Interviewer: The target is an acylphosphatase from Oceanospirillaceae: MSKLCLHLIISGRVQGVWFRRFTQEHAQLNNVTGWVKNLPDGSVEALLCGDEQNVRHVETWLSKGPELANVADIQAQQQAMDESFTCFEIR

The starting minibinder is: QNLPSVEEVRRAMERMLEEGSDDLSDRELMALLLRIAGLPGDPEKAARVWRRHQRKNTRILMALSTGGEAEKERAVREFAEFIREVREAVLQ

In silico complex, binder last:
């Protein structure tokens, strides 16, 4: 299975709606490591690392988000694989 | 013993999703839950219970938010067990 490390900037009504916690749970369920954090401009930043199929599955969920969220845009950038993460953190 | 109804638990979960957030501390989130559930007591006692079950409760709230009907019903019943444990902790 190929590996993928995907860096995301997620815009919209995405803070204060459980986005980070539900992202963590979804990542953990799919064996994806990395992190998620709120940015000062109101967007959410995430790094998803793991098997490409699982990373893409989590990415697809993030395009929808929790019911209370409204995802307006996702900027995605593949970056060099980073296998140093052992869990998925909320920063 | 008076257990909360399924409808009462579901409403409490919905209010937690709407009024709570990732930015609240465990204590603040549990203070919210105690107010919603009409339970007196120290939010820190409730927060200790929350921390023991934090991953499970996150999954349960996620299921209510994005799950299908059967998943939502199961999540509500599981959260009822959590509320019962919180009640025991704060009333003792």
């Amino acid at each position: 299975m190929s590996k993928l490390c995907l860096h995301l900037i997620i815009s919209g009504r995405v803070q204060g709606v459980w986005f980070r916690r539900f992202t963590q749970e979804h990542a953990q369920l799919n064996n994806v490591t990395g992190w998620v954090k709120n940015l000062p401009d109101g967007s959410v930043e995430a790094l998803l690392c793991g098997d490409e199929q699982n990373v893409r599955h989590v990415e697809t969920w993030l395009s929808k988000g929790p019911e209370l969220a409204n995802v307006a845009d996702i900027q995605a950038q593949q970056q060099a694989m980073d296998e140093s993460f052992t869990c998925f953190e909320i920063r | 013993q008076n257990l909360p109804s399924v409808e009462e638990v579901r409403r409490a979960m919905e209010r937690m999703l709407e009024e709570g957030s990732d930015d609240l501390s465990d204590r603040e989130l549990m203070a919210l839950l105690l107010r919603i559930a009409g339970l007196p007591g120290d939010p820190e006692k409730a927060a200790r219970v929350w921390r023991r079950h934090q991953r499970k409760n996150t999954r349960i709230l996620m299921a209510l938010s994005t799950g299908g009907e059967a998943e939502k019903e199961r999540a509500v019943r599981e959260f009822a067990e959590f509320i019962r444990e919180v009640r025991e902790a704060v009333l003792q």

Designer: Every structure and outcome here is a computed prediction, not a laboratory measurement.

Interviewer: Would swapping the binder's G to Y at position 20 and D to F at position 22 be a step backward?

Designer: Yes, predicted binding worsens sharply. In the starting binder's loop, G20 makes a backbone hydrogen bond to target W18, while D22 hydrogen bonds to the backbone of target F19, R20 and R21 and forms a salt bridge with R20. Phenylalanine cannot supply those polar contacts, but the variant has no reliable placement, and either swap could be responsible.

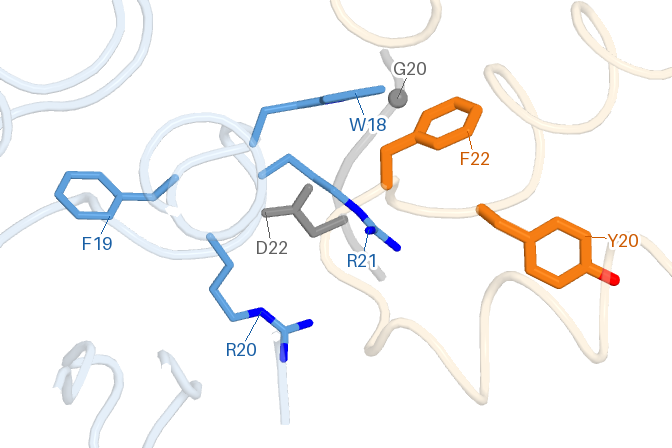
Binder G to Y at position 20 and D to F at position 22, with old side chains gray, new ones orange, and target W18, F19, R20 and R21 blue. The close-ups each come from a single predicted structure, whose polar contacts are dashed; the text goes by what most predictions agree on, which may be fewer bonds.

Interviewer: Is the variant with G to S at position 20 and D to Y at position 23 a poorer binder than the start?

Designer: Yes, far poorer in the prediction, with no convincing bound arrangement. Tyrosine removes the charge that pairs binder D23 with target R20, and even serine may disturb a loop shape that glycine allows.

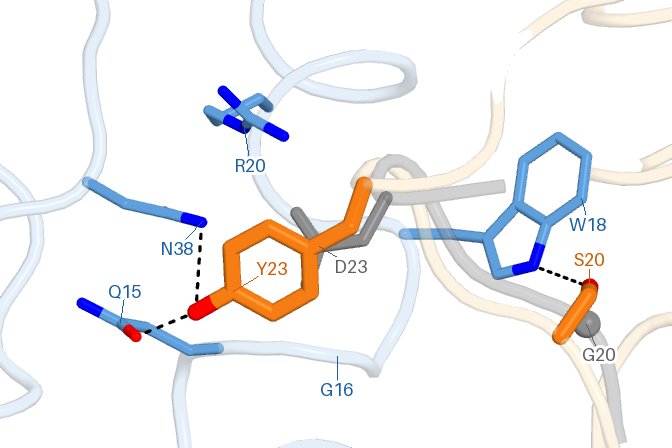
Binder G to S at position 20 and D to Y at position 23, with target G16, W18 and R20.

Interviewer: Would G to K at position 20 with T to Q at position 66 mature affinity?

Designer: No, predicted affinity erodes badly. Binder T66, in the fourth helix, originally rests against target P66. The longer glutamine might fit poorly there, but the variant's placement is uncertain, and losing the glycine could be enough.

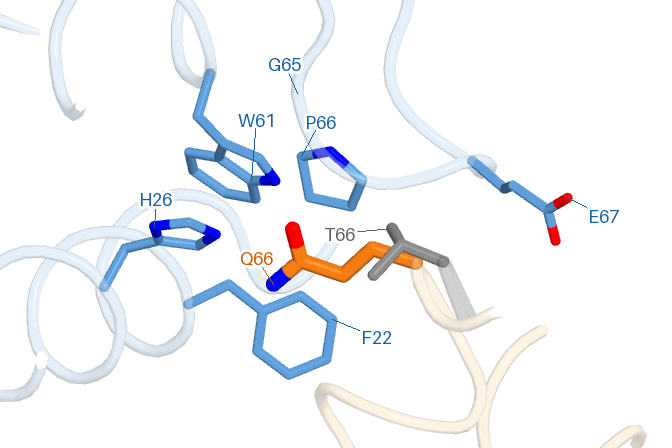
Binder T to Q at position 66, overlaid on the earlier design's pose, with target W61, P66 and E67.

Interviewer: Would G to S at position 20 with S to T at position 65 set the binder back?

Designer: Yes, modelled binding falls steeply, leaving no dependable pose. Binder S65 hydrogen bonds to the backbone of target E67, and threonine keeps a hydroxyl that could do likewise. I suspect the glycine loss shared by these trials, though it never occurs alone.

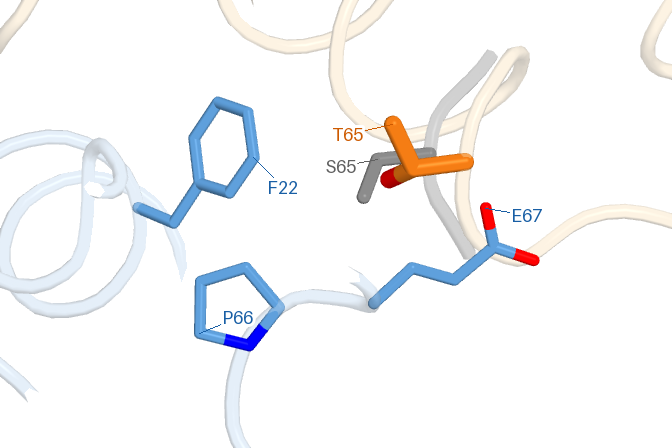
Binder S to T at position 65, with target F22, P66 and E67.

Interviewer: Do S to D at position 21 and R to H at position 55 make a poorer binder?

Designer: No, a better one by prediction, and both swaps carry forward. Binder position 21 touches target G16 either way. In the fourth helix, H55 trades arginine's salt bridge with target E25 for a hydrogen bond and packing, and keeps a hydrogen bond to target Q28. Binder D26 gains a salt bridge with target R21 and binder R59 reaches target L29, while a few other contacts lapse. The shorter histidine may let the helix settle more comfortably.

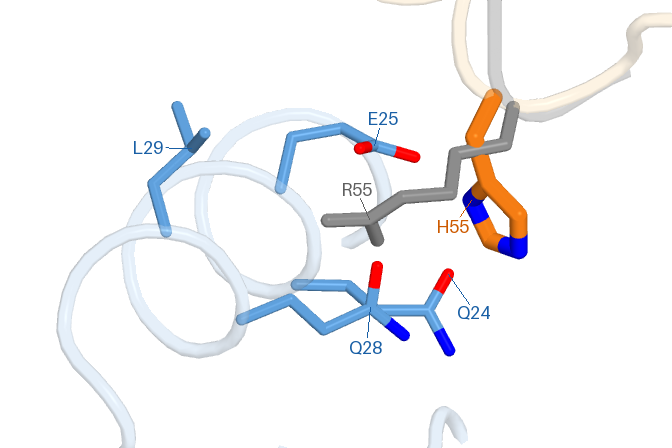
Binder R to H at position 55, with target Q24, E25, Q28 and L29.

Interviewer: Would D to Q at position 22 with H to R at position 55 count as affinity maturation?

Designer: No, expected affinity drops far below the best design so far, with no trustworthy pose. Arginine at 55 is compatible with the starting interface, so suspicion falls on glutamine. Longer than aspartate and uncharged, it probably suits the target backbone around R20 poorly.

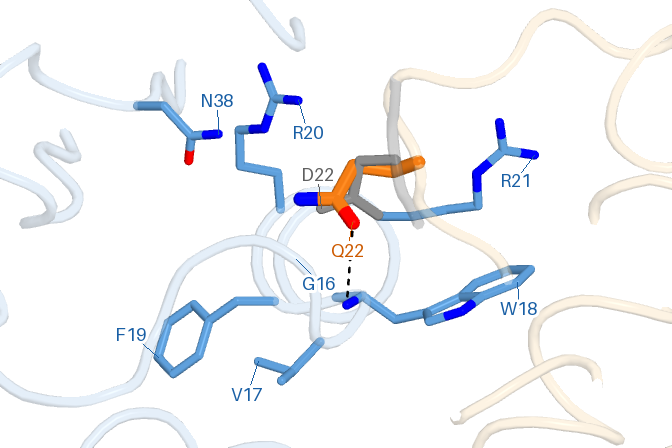
Binder D to Q at position 22, with target W18, F19, R20 and R21.

Interviewer: Would D to W at position 21, T to Y at position 58 and R to N at position 59 be a step backward?

Designer: Yes, a large one for predicted binding. Binder W21 contacts target W18 and R21 instead of G16, binder Y58 contacts target R21 instead of F22, and binder N59 loses the salt bridge with target E25. The binder shifts, and its L17 and G20 lose their backbone hydrogen bonds to target W18. The added bulk may push it out of register.

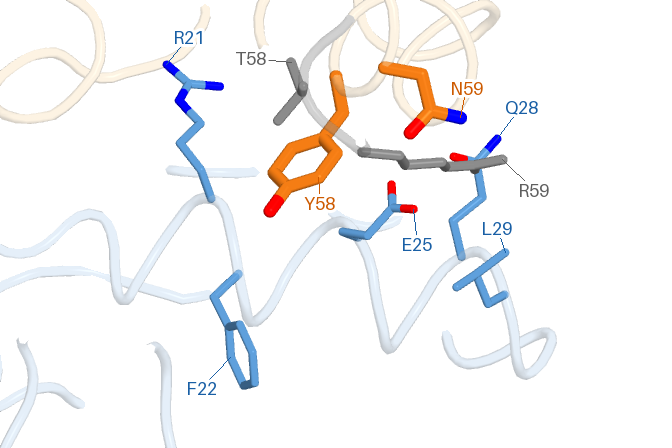
Binder T to Y at position 58 and R to N at position 59, with target R21, F22, E25 and L29.

Interviewer: Is the variant with T to L at position 58 and K to I at position 72 a poorer binder?

Designer: Yes, it is predicted to be poorer. Binder T58 lies against target F22 and E25, whereas leucine meets target R21. In the fifth helix, isoleucine gives up the salt bridge from binder K72 to target E67. Either change could contribute.

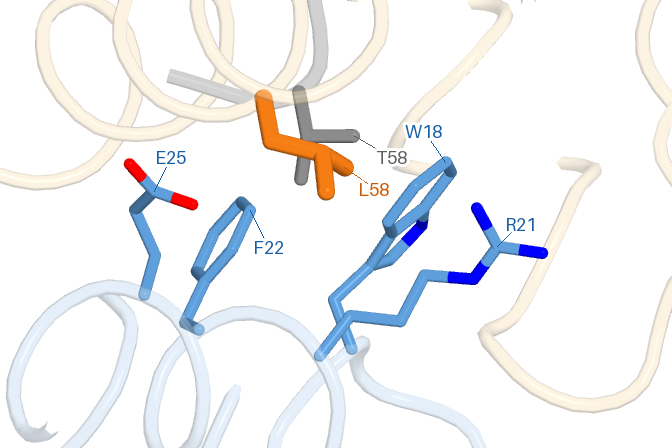
Binder T to L at position 58, with target W18, R21, F22 and E25.

Interviewer: Would D to L at position 23 with K to V at position 72 mature affinity?

Designer: No, computed affinity erodes severely, and no clear pose emerges. Binder D23 and K72 pair with target R20 and E67 respectively. Hydrophobic replacements can form neither salt bridge, which plausibly explains the decline.

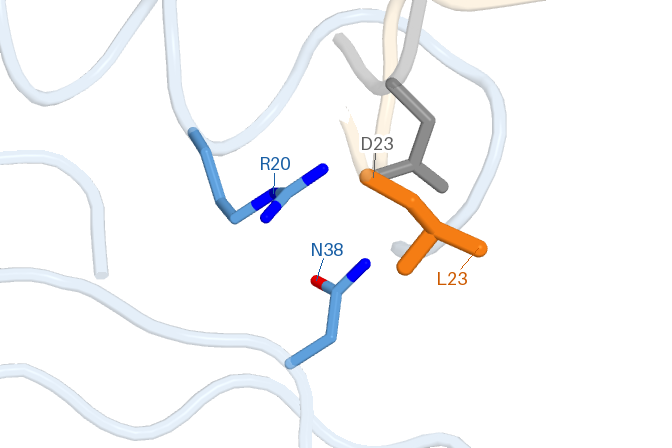
Binder D to L at position 23, with target R20 and N38.

Interviewer: Would D to S at position 21 with T to S at position 66 lose ground?

Designer: No, predicted binding more or less stands still, and neither swap is kept. Binder S21 still touches target G16, while S66 only grazes target P66 and E67. Apparently neither the charge at 21 nor threonine's packing against target P66 is essential.

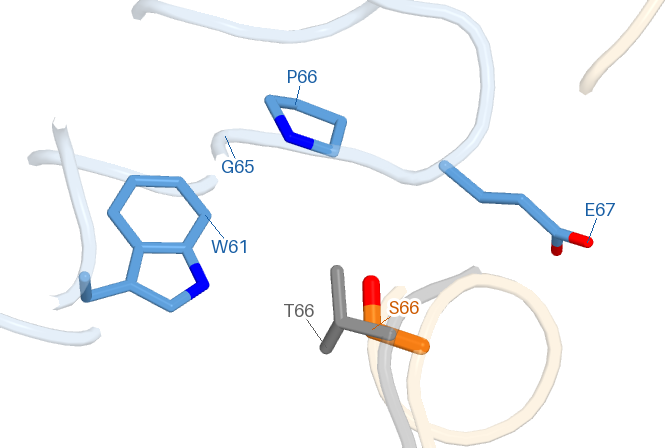
Binder T to S at position 66, with target W61, G65, P66 and E67.

Interviewer: Does D to S at position 21 with M to F at position 62 give a poorer binder?

Designer: Yes, a much poorer one as modelled, without a reliable placement. Serine at 21 is tolerated in the previous trial, which points toward phenylalanine. Binder M62 nestles among target F22, E25 and H26, where a flexible chain may fit better than a rigid ring.

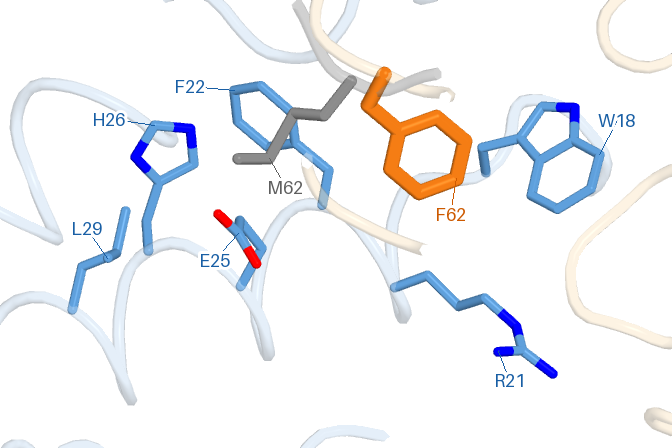
Binder M to F at position 62, with target F22, E25 and H26.

Interviewer: Would D to S at position 22, L to V at position 24 and K to H at position 72 be affinity-maturing?

Designer: No, predicted affinity stays about flat, so the best design so far stands. Binder S22 loses the salt bridge but still hydrogen bonds to the backbone of target R20 and R21, and binder V24 retains leucine's backbone bond to target R21. Binder H72 lets go of target E67. This suggests that a small hydrogen-bonding group at 22 matters more than either salt bridge.

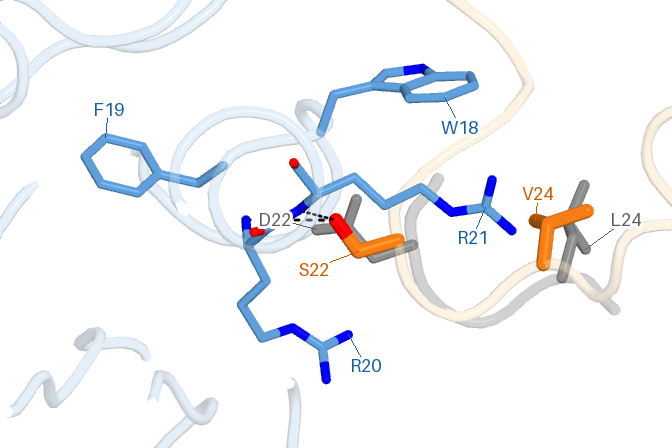
Binder D to S at position 22 and L to V at position 24, with target W18, F19, R20 and R21.

Interviewer: Would D to E at position 23 with R to V at position 59 be a step backward?

Designer: Yes, expected binding worsens greatly. Binder E23 preserves the salt bridge with target R20, but V59 hardly reaches target E25 and L29, losing arginine's packing and charge pairing. Binder D26 also loses its bridge to target R21. The short, uncharged valine looks the likelier cause.

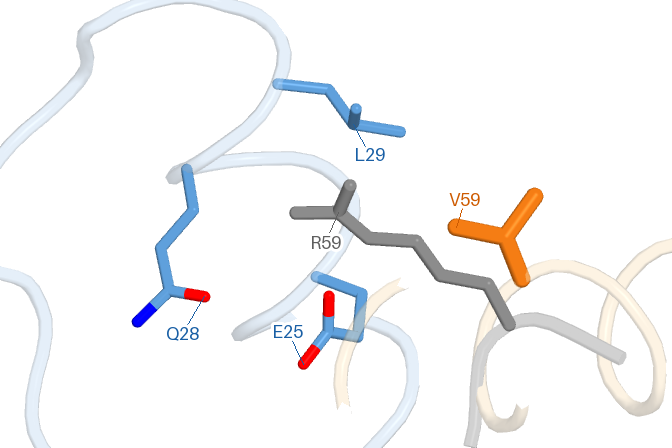
Binder R to V at position 59, with target E25, Q28 and L29.

Interviewer: Is the variant with T to I at position 58, M to H at position 62 and T to S at position 66 a poorer binder?

Designer: Yes, far poorer in the prediction. Binder I58 adds contact with target R21, binder H62 exchanges target E25 for W61, and binder S66 loosens from target P66. Elsewhere, binder L17 and H55 lose packing, and binder S65 loses its hydrogen bond to target E67. The new contacts may come at the expense of the overall fit.

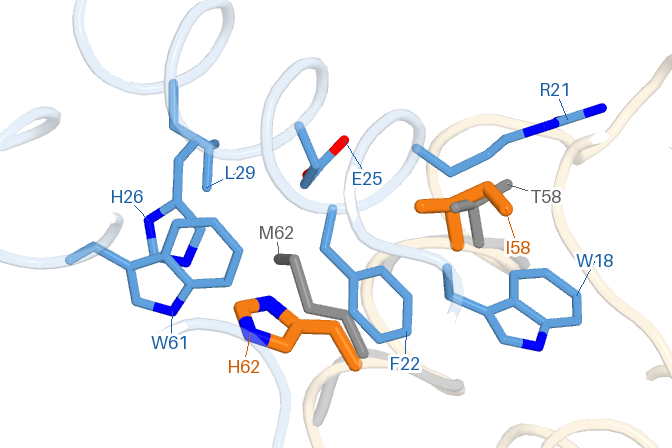
Binder T to I at position 58 and M to H at position 62, with target R21, F22, E25, H26 and W61.

Interviewer: Would N to L at position 2, V to P at position 6 and E to R at position 14 mature affinity?

Designer: Yes, predicted affinity improves, and all three carry forward. Positions 2 and 6 make no lasting target contact before or after. In the binder's first helix, R14 gains a salt bridge with target E67 that glutamate could not make. That charge reversal is a plausible explanation, although this trial does not isolate it.

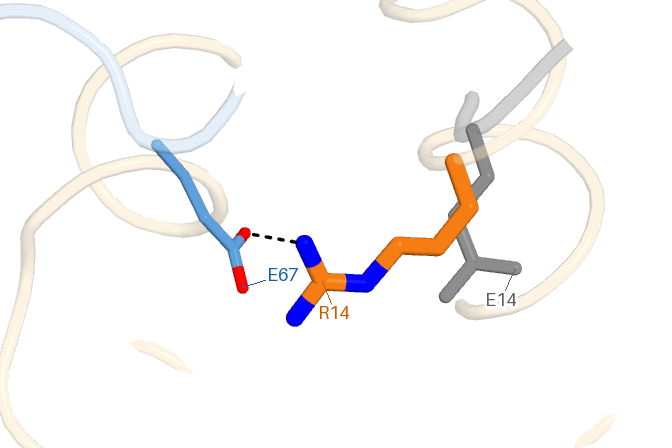
Binder E to R at position 14, with target E67.

Interviewer: Would D to S at position 26 with T to D at position 66 set the binder back?

Designer: No, modelled binding takes a step forward, and both are kept. In the second helix, binder S26 gives up the salt bridge with target R21. Binder D66 replaces packing against target P66 with hydrogen bonds to target W61 and the E67 backbone. Aspartate is a good hydrogen bond acceptor, and these bonds may outweigh the lost contacts.

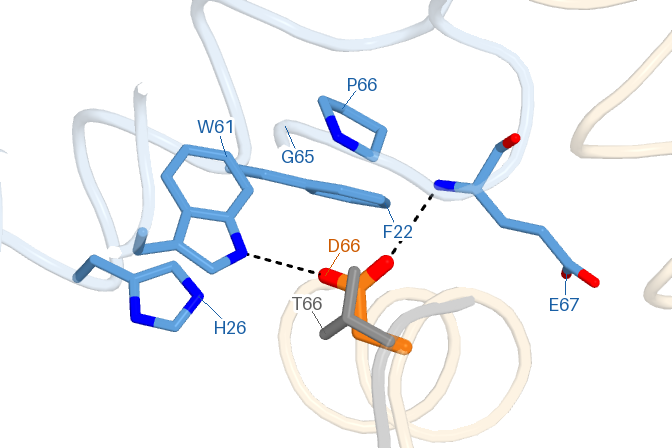
Binder T to D at position 66, with target W61, P66 and E67.

Interviewer: Do M to R at position 16, D to H at position 21 and L to F at position 61 make a poorer binder than the best design so far?

Designer: Yes, predicted binding is much weaker, with no credible pose. Beforehand, binder M16 brushes target W18, binder L61 sits against that same ring, and binder D21 touches target G16. Extra bulk or charge may disrupt the fit around the tryptophan, but the effects cannot be separated.

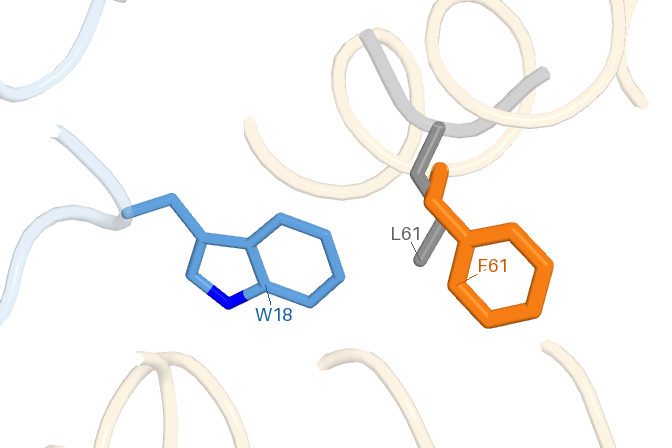
Binder L to F at position 61, with target W18.

Interviewer: Would G to L at position 20 with R to M at position 59 be affinity-maturing?

Designer: No, computed affinity erodes heavily, and the placement is unresolved. Leucine may distort the binder backbone that bonds to target W18. Methionine has much of arginine's reach but cannot form its salt bridge with target E25.

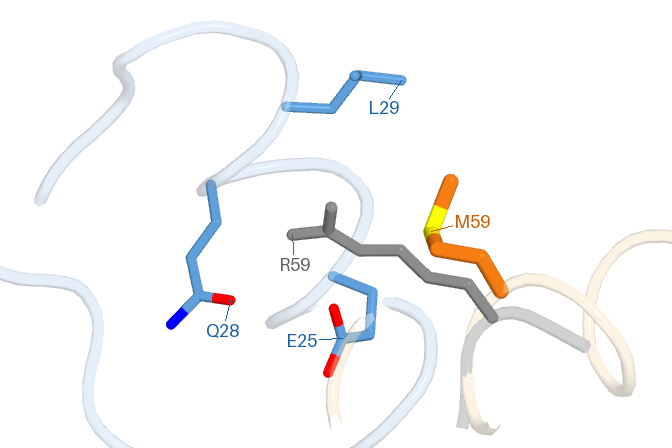
Binder R to M at position 59, with target E25, Q28 and L29.

Interviewer: Which design comes out best overall?

Designer: The one carrying L2, P6, R14, D21, S26, H55 and D66, which has a confidently modelled interface and is predicted to bind far better than the start: QLLPSPEEVRRAMRRMLEEGDDDLSSRELMALLLRIAGLPGDPEKAARVWRRHQHKNTRILMALSDGGEAEKERAVREFAEFIREVREAVLQ

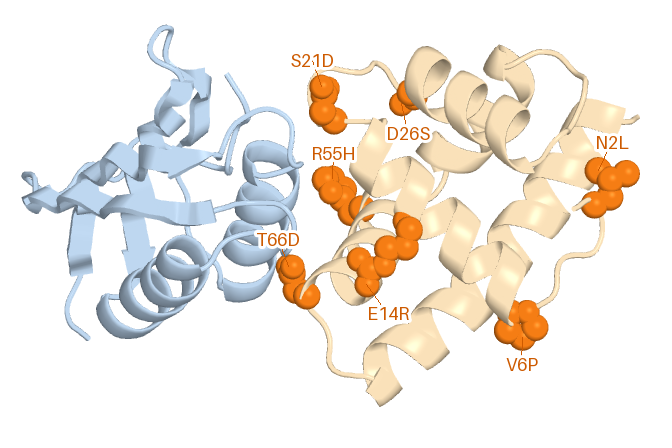
The whole final complex, with the target pale blue, the binder pale orange and side chains that differ from the start as orange spheres.

Interviewer: What does this target want from a binder?

Designer: The predictions favor a loop fitted closely to target W18 through R21. That means glycine at binder position 20, a small hydrogen bond acceptor such as aspartate or serine at 22, and an acid at 23 facing target R20. Serine or aspartate suits position 21, and binder leucines 17, 29 and 61 surround target W18.

Against the target helix bearing F22 and E25, they favor histidine at binder position 55, compact threonine at 58, long, positive arginine at 59 and flexible methionine at 62. Around target W61 and E67, they favor hydrogen bonds from binder S65 and D66, plus a positive charge at 14.

Since the swaps come in groups, these individual preferences remain inferences. The predictions argue against replacing binder G20, putting longer or bulkier residues at 22 or 58, removing the charge at 23 or 59, and introducing rings at 61 or 62.